# Fitting an antibody to the acidic face of an acyl carrier protein

How does a binder cover exposed hydrophobic side chains when they lie among carboxylates, which are costly to take out of water? That is the problem at this site on the polyketide-8 synthase acyl carrier protein from Actinomycetes, where helices and loops mix aspartate and glutamate with leucine, isoleucine and phenylalanine.

The target sequence is: MAEITDDIRERVKKIVCDILEVEPAELTETTVYTEEFGADSLAVIEILTALEDTLDVSIDQAEAPRMVSLAGIYDVLAEA

The starting antibody Fv is: VH: EVTLKESGPALVKPTQTLTLTCTFSGFSADTSNFRVGWIRQPPGKALEWLANIYRFDFKHYNPSLKNRLTISKDTSKNQVVLTMTNMDPVDTATYYCARIRRKGIAVWGQGTMVTVSS VL: DIQMTQSPSSLSASVGDRVTITCLASEDINKFLAWYQQKPGKAPKLLIYAASNLQSGVPSRFSGSGSGTDYTLTISSLQPEDFATYYCQQQRYSTVTFGGGTKVEIK

Predicted complex (target, then binder):
Amino acid sequence: MAEITDDIRERVKKIVCDILEVEPAELTETTVYTEEFGADSLAVIEILTALEDTLDVSIDQAEAPRMVSLAGIYDVLAEA
Amino acid sequence: EVTLKESGPALVKPTQTLTLTCTFSGFSADTSNFRVGWIRQPPGKALEWLANIYRFDFKHYNPSLKNRLTISKDTSKNQVVLTMTNMDPVDTATYYCARIRRKGIAVWGQGTMVTVSS
Amino acid sequence: DIQMTQSPSSLSASVGDRVTITCLASEDINKFLAWYQQKPGKAPKLLIYAASNLQSGVPSRFSGSGSGTDYTLTISSLQPEDFATYYCQQQRYSTVTFGGGTKVEIK
């Protein structure tokens, strides 16, 4: 998708917060949640898979290392 | 309302394989945050986590028991199944299934007592 | 694997007493810590989630505090119905560990 709308950003943030069990206020766009909230590689794949399902997109699992912040997720989604 | 209920044999002989089923309702195995796990408690002893299963068949096991455990799910039946091989009398415990959350587990099944004895 | 050391293993106290139970994690668990109450023959009941948040329906005499490796459950004024065993539990990452439990007896 070429542009990440506010609706997409809100849905992505909800998915990430639900999986990480954190409040939206704790998560900024640049927060590296693998460092801040202890998410391991499995949690990142869990998020990736949930985004594919919810947004009806295909994401190469090779993108997982970039998907450690909301900003990283938005970049990956913009390229999909 | 979210519920979980354990079912399985009350008595198992040493060396046999235990199969326990957790039937849940009030939530779907198809949600992004689906997590169900098993915890056991020997009589008079502490709680011990066994395994978790996630939406896309991601799984984690207690490292000390992982060679004996298999967790799976049947999303069409709203069931999670745990198998534990080579049962021994020390495995006598109440077995719980629960909806797993990292910050706290609010929803537990009632538990099922499994006795391992000749 | 993250170890949880819970203390004391048991205690006796009178109605109205302030009771404090501690859990020490072998490494930083960043408040991924819960406290449970368990009465004989029953499943554990969640009291405190995320180290300090009171679960719905739990009396306000229960509170949790702590960060990093050190966590505390406090009962500000012990009641007769608080006779139970209490457990802490962490899941910072993919594995779950429980403390050894604290049996609270009413004098």

Every structure and binding outcome here comes from computation rather than measurement. Numbering runs sequentially along each chain, not by an antibody convention. Binder residues are marked heavy or light, and unmarked residues belong to the target. Each variant is built on, and compared with, the best design so far, called the incumbent.

## Heavy CDR2 and the CDR1 loops

Variant 1 changes heavy F to M at position 56, which decreases predicted affinity. The phenylalanine rests against T49, A50 and D53 on a target helix. With methionine, the complex cannot be placed reliably, so the new contacts are unknown. A flexible chain may be a poor substitute for a flat, rigid ring here.

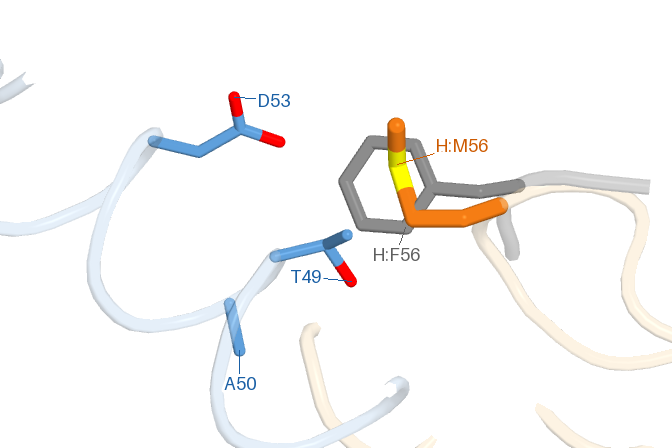
Heavy F to M at position 56 is shown with the old side chain gray, the new one orange, and target T49, A50 and D53 blue. In every panel, a dashed line is a polar contact in that particular model; a bond that most other predictions lack is treated as absent in the text.

If you make heavy S to D at position 32 and light Q to E at position 91, as in variant 2, predicted binding goes up. The serine only grazes the target, whereas the aspartate settles against I19, despite the like charge of nearby D18. Light position 91 makes no lasting contact in either form. Elsewhere, heavy R101 gains a salt bridge to E21 and light F32 reaches G38. Neither mutation can take sole credit, and both enter the incumbent.

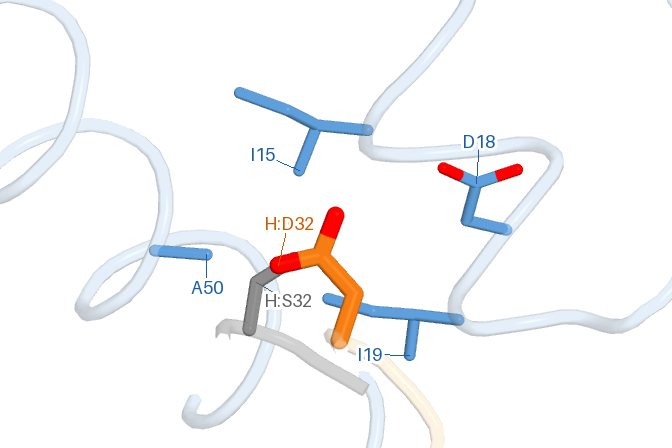
Heavy S to D at position 32 appears with target I15, D18, I19 and A50.

In variant 3, the modelled affinity conferred by heavy N to T at position 33 and light F to V at position 32 trails the incumbent's. Threonine sits more closely on D18 than asparagine does, but valine gives up the ring's contact with F37 and G38. Either mutation could be responsible.

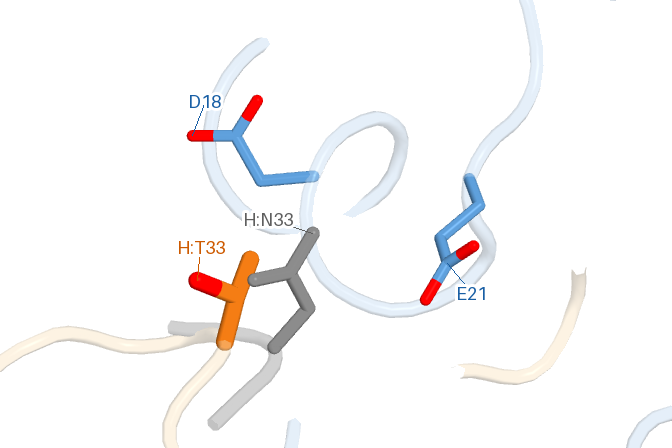
Heavy N to T at position 33 appears with target D18 and E21.

Variant 4, heavy F to L at position 56 with heavy H to Y at position 60, strongly disfavors predicted binding. The incumbent's phenylalanine covers T49, A50 and D53, and its histidine meets L42. The variant has no dependable binding geometry. Loss of the ring at heavy 56, added bulk at heavy 60, or both may explain this.

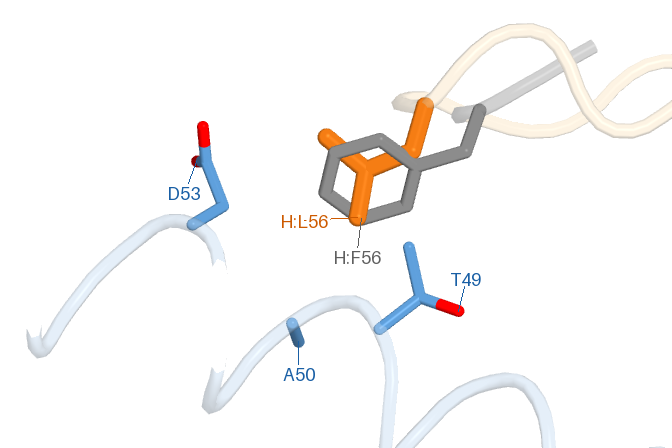
Heavy F to L at position 56 is drawn beside target T49, A50 and D53.

## The CDR3 loops

Variant 5 changes light T to S at position 95 and light V to L at position 96, which increases predicted affinity. Neither position touches the target consistently, before or after, and heavy F58 loses a contact with T49. The contacts do not explain the gain, though an effect on loop shape is possible. Both mutations are carried forward.

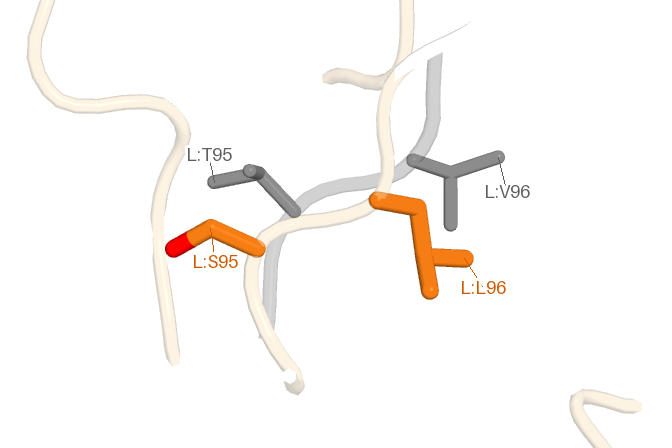
Light T to S at position 95 and V to L at position 96 are shown, with no target residue near enough to draw.

If you make heavy R to H at position 102, as in variant 6, expected binding goes down sharply. The arginine lies against L20 and E21, hydrogen-bonds to E21 through its own backbone, and also hydrogen-bonds to the backbone of F37 and G38. Histidine yields no trustworthy complex. Shorter and mostly neutral, it probably cannot span these parts of the target.

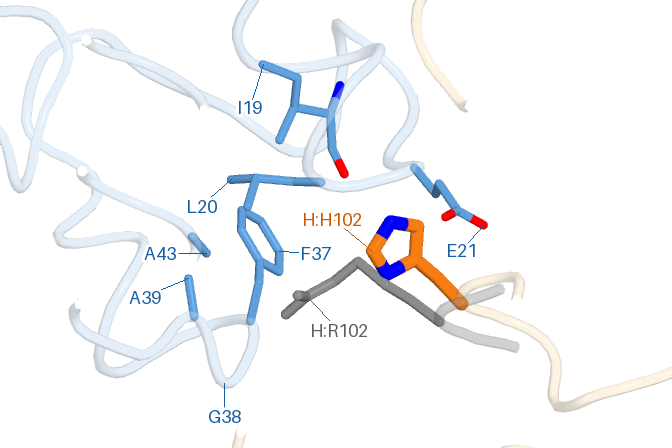
Heavy R to H at position 102 is laid onto the incumbent's pose, near target L20, E21, F37 and G38.

In variant 7, the computed affinity with heavy R to Y at position 102 falls far behind the incumbent's. Again no reliable arrangement emerges. Tyrosine reaches farther than histidine, but its hydroxyl is unlikely to replace a positively charged guanidinium group, which is well suited to donating hydrogen bonds to neighbouring backbone carbonyls.

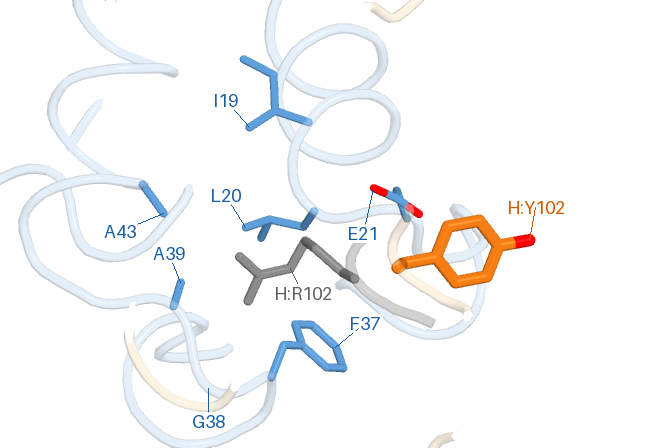
Heavy R to Y at position 102 is laid onto the incumbent's pose, with target L20, E21, F37 and G38.

## Around the target's G38 loop and the adjoining helix

Variant 8, heavy Y to T at position 54 with light S to T at position 94, strongly disfavors modelled binding. The tyrosine lies across L42 and E46, while the serine hydrogen-bonds to D40 through backbone and side chain and touches L42. The variant's placement is uncertain. Threonine may be too short at the first position or too branched at the second.

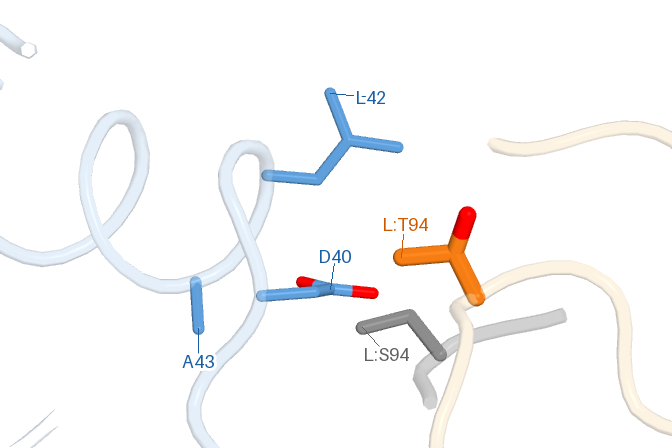
Light S to T at position 94 appears with target D40, L42 and A43.

Variant 9 changes heavy R to K at position 101 and light R to K at position 92, which leaves predicted affinity about the same. The heavy lysine still rests on E21. The light lysine loses arginine's hydrogen bond to the G38 backbone and only brushes that residue, so this bond seems dispensable when the charge is kept. The incumbent stays.

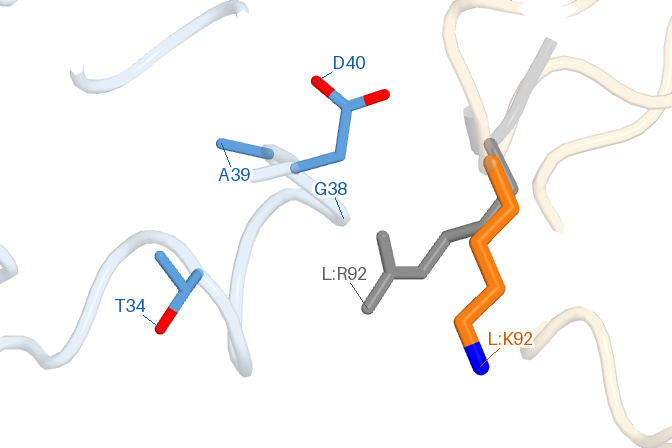
Light R to K at position 92 is drawn with target T34, G38, A39 and D40.

If you make heavy Y to T at position 54 and light K to N at position 31, as in variant 10, predicted binding drops steeply. Threonine loses L42 and scarcely reaches E46, while light position 31 has no stable contact either way. Heavy D32 trades I19 for D18 and a salt bridge to K14, and heavy N33 and heavy R35 lose hydrogen bonds to the target's backbone. Tyrosine loss, shared with variant 8, is the likelier cause, although it is not tested alone.

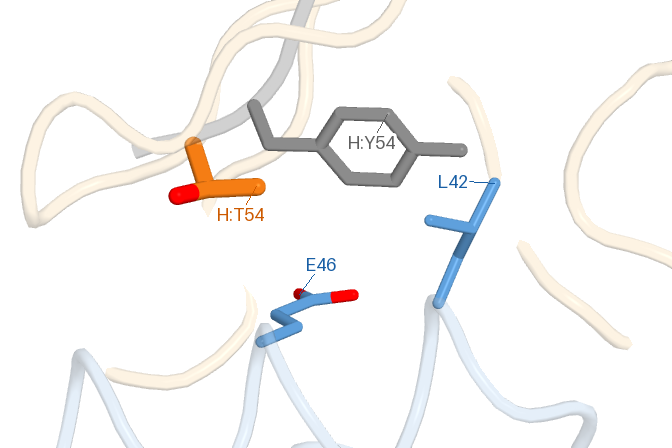
Heavy Y to T at position 54 appears beside target L42 and E46.

In variant 11, the expected affinity conferred by heavy Y to W at position 54 and light Y to L at position 93 trails the incumbent's. Tryptophan keeps L42 and E46 and adds A43, while leucine retains little of the light tyrosine's contact with D40. Heavy R35 loses its E21 salt bridge and its hydrogen bond to the I19 backbone, and heavy D32 leaves I19. The larger ring may gain local packing at the expense of polar contacts elsewhere.

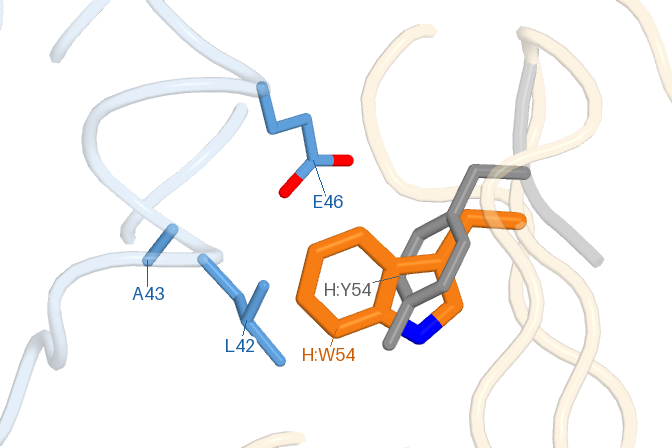
Heavy Y to W at position 54 appears with target L42, A43 and E46.

## The target's D18 helix and the F37 region

Variant 12, light N to Y at position 30 with light R to D at position 92, strongly disfavors predicted binding. The asparagine skims E35 and the arginine holds G38, but in the variant the binder shifts. Tyrosine meets E10 and K14, and aspartate forms a salt bridge with K14 close to the like-charged D18. Heavy CDR1 loses contacts with D18 and I19. A new salt bridge can thus accompany a poorer overall fit.

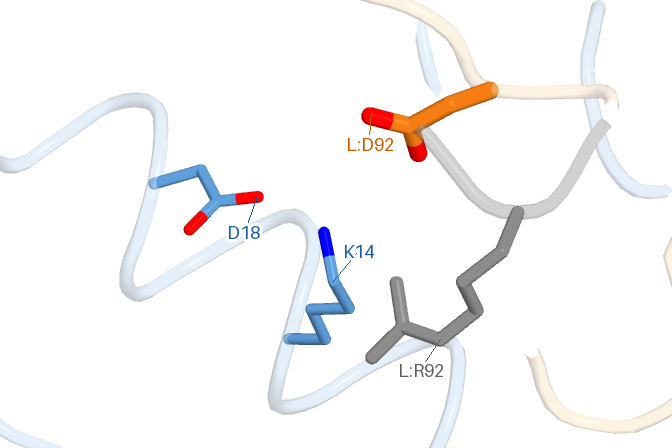
Light R to D at position 92 is shown with target K14 and D18, the old binder laid onto the new pose.

Variant 13 changes heavy D to P at position 32 and heavy N to H at position 33, which greatly decreases computed affinity. Both new residues lean on D18, and proline still meets I19, but the asparagine's hydrogen bond to the D18 backbone disappears. That loss may matter, as may proline's restriction of the loop.

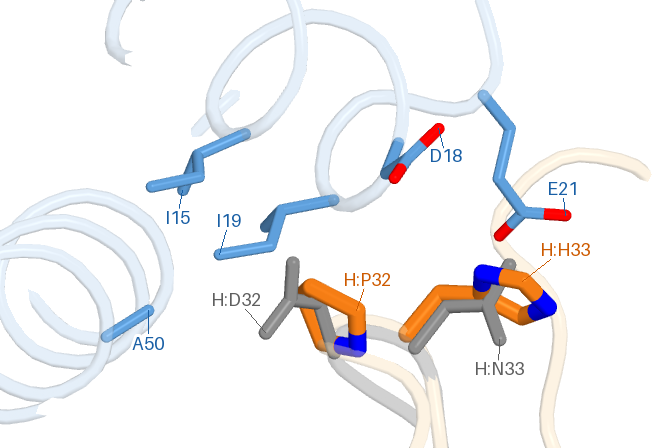
Heavy D to P at position 32 and N to H at position 33 appear with target I15, D18, I19, E21 and A50.

If you make light F to N at position 32, as in variant 14, predicted binding stays roughly put. Asparagine only grazes F37 and G38, so the ring's packing there appears to contribute little. This casts suspicion on the heavy mutation in variant 3, though valine and asparagine need not behave alike. The incumbent keeps its phenylalanine.

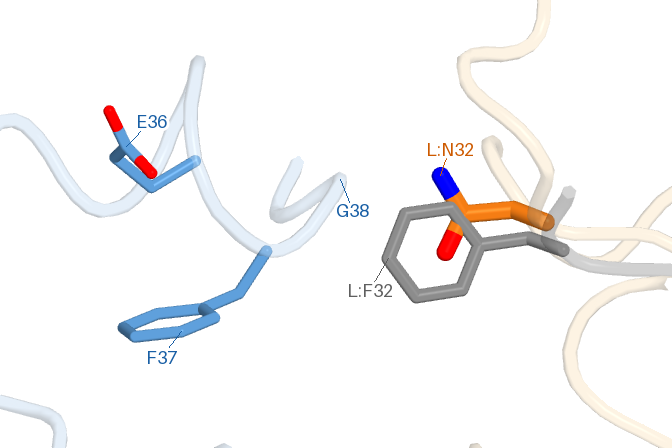
Light F to N at position 32 is drawn with target E36, F37 and G38.

In variant 15, the modelled affinity with heavy R to Y at position 102 and light R to L at position 92 lies far below the incumbent's. Both arginines hydrogen-bond to the G38 backbone, and without them no reliable complex emerges. The heavy mutation is already very damaging alone in variant 7, so the leucine's effect cannot be read.

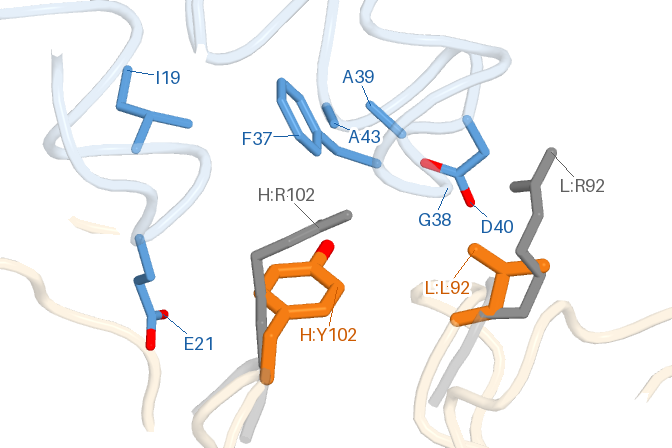
Heavy R to Y at position 102 and light R to L at position 92 are laid onto the incumbent's pose, near target E21, F37, G38 and D40.

## The target surface from D40 to D53

Variant 16, heavy F to H at position 56, has an essentially neutral influence on predicted binding. Histidine keeps the incumbent's contacts with T49 and D53 and also meets A50. Set beside the methionine and leucine variants, this suggests that a flat ring matters more here than hydrophobicity. The mutation is not carried forward.

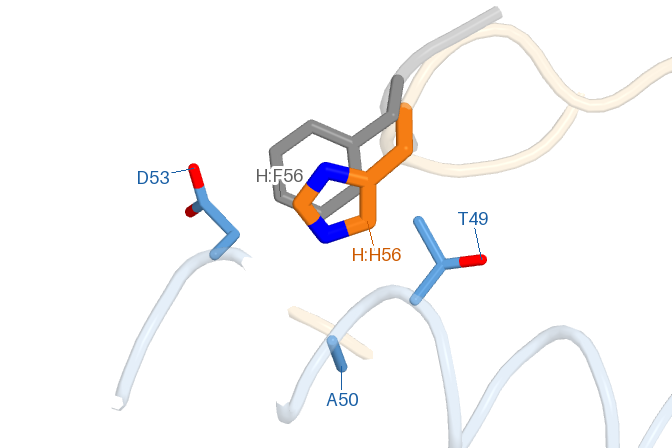
Heavy F to H at position 56 appears with target T49, A50 and D53.

Variant 17 changes light Y to S at position 93, which does not appreciably alter predicted affinity. Serine gives up most of the tyrosine's contact with D40 at no evident cost. That points toward the tryptophan as the trouble in variant 11, without proving it. The incumbent is unchanged.

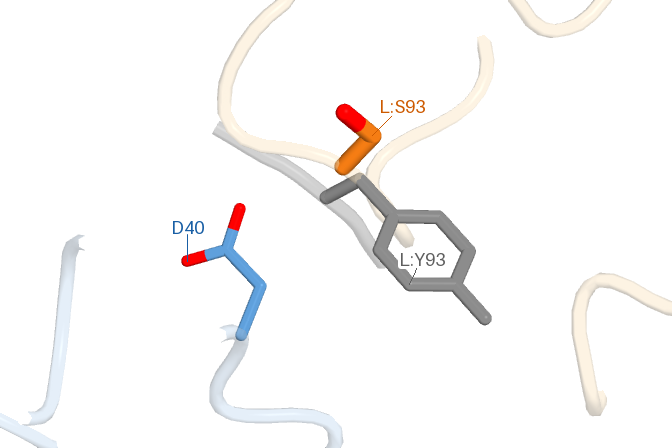
Light Y to S at position 93 is drawn beside target D40.

If you make heavy H to V at position 60, as in variant 18, expected binding goes up. Valine touches L42 less than histidine does, but nearby heavy F58 regains its contact with T49. A smaller side chain may let the loop settle against the helix, which would also fit the poor result of variant 4, with tyrosine here. The valine joins the incumbent.

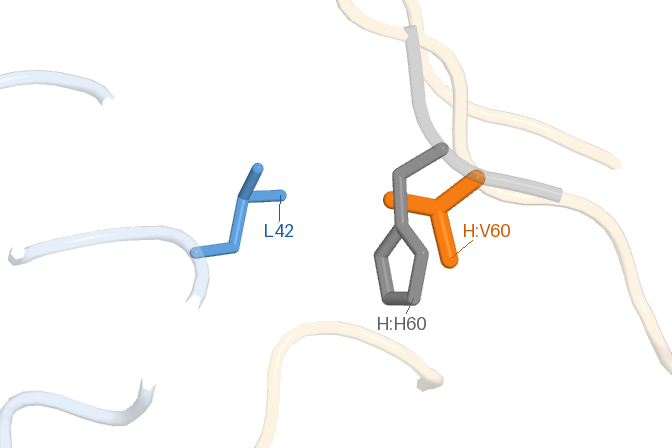
Heavy H to V at position 60 appears with target L42.

## The whole interface

Variant 18 is the best design overall, with predicted binding far better than the start's. Its heavy chain carries S to D at position 32 and H to V at position 60. Its light chain carries Q to E at position 91, T to S at position 95 and V to L at position 96.

Its sequence is: VH: EVTLKESGPALVKPTQTLTLTCTFSGFSADTDNFRVGWIRQPPGKALEWLANIYRFDFKVYNPSLKNRLTISKDTSKNQVVLTMTNMDPVDTATYYCARIRRKGIAVWGQGTMVTVSS VL: DIQMTQSPSSLSASVGDRVTITCLASEDINKFLAWYQQKPGKAPKLLIYAASNLQSGVPSRFSGSGSGTDYTLTISSLQPEDFATYYCQQERYSSLTFGGGTKVEIK

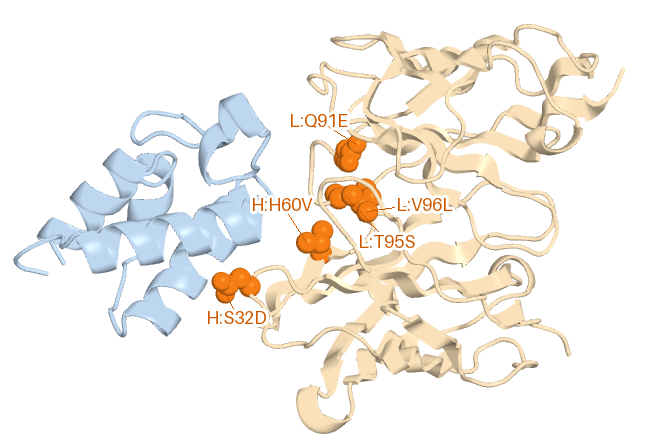
The final complex is shown with the target pale blue, the binder pale orange, and side chains that differ from the start as orange spheres.

The predictions favor a binder that offers positive charge and hydrogen-bond donors to this target's carboxylates and exposed backbone. The clearest case is arginine at heavy 102, reaching from E21 to F37 and G38. Heavy R35 pairs with E21 and E46, and heavy R55 with D53, although neither is varied. Heavy 101 accepts arginine or lysine. Paired mutations suggest keeping the small polar heavy N33 and light S94 for their hydrogen bonds to D18 and D40, respectively.

Along the helix from L42 to D53, the predictions favor rings of fitting size: phenylalanine or histidine at heavy 56 and probably tyrosine at heavy 54, beside the unvaried heavy F58 and a compact valine at heavy 60. The rings at light 32 and light 93 appear optional, and the gains involving heavy 32 and light 91, 95 and 96 are supported only as pairs.

The predictions argue against a ring in place of heavy R102 or a flexible chain at heavy 56. Less certainly, they argue against resizing heavy Y54, putting proline at heavy 32, or reversing the charge at light 92. Be wary of added contacts that cost heavy CDR1 its hydrogen bonds to the target's backbone.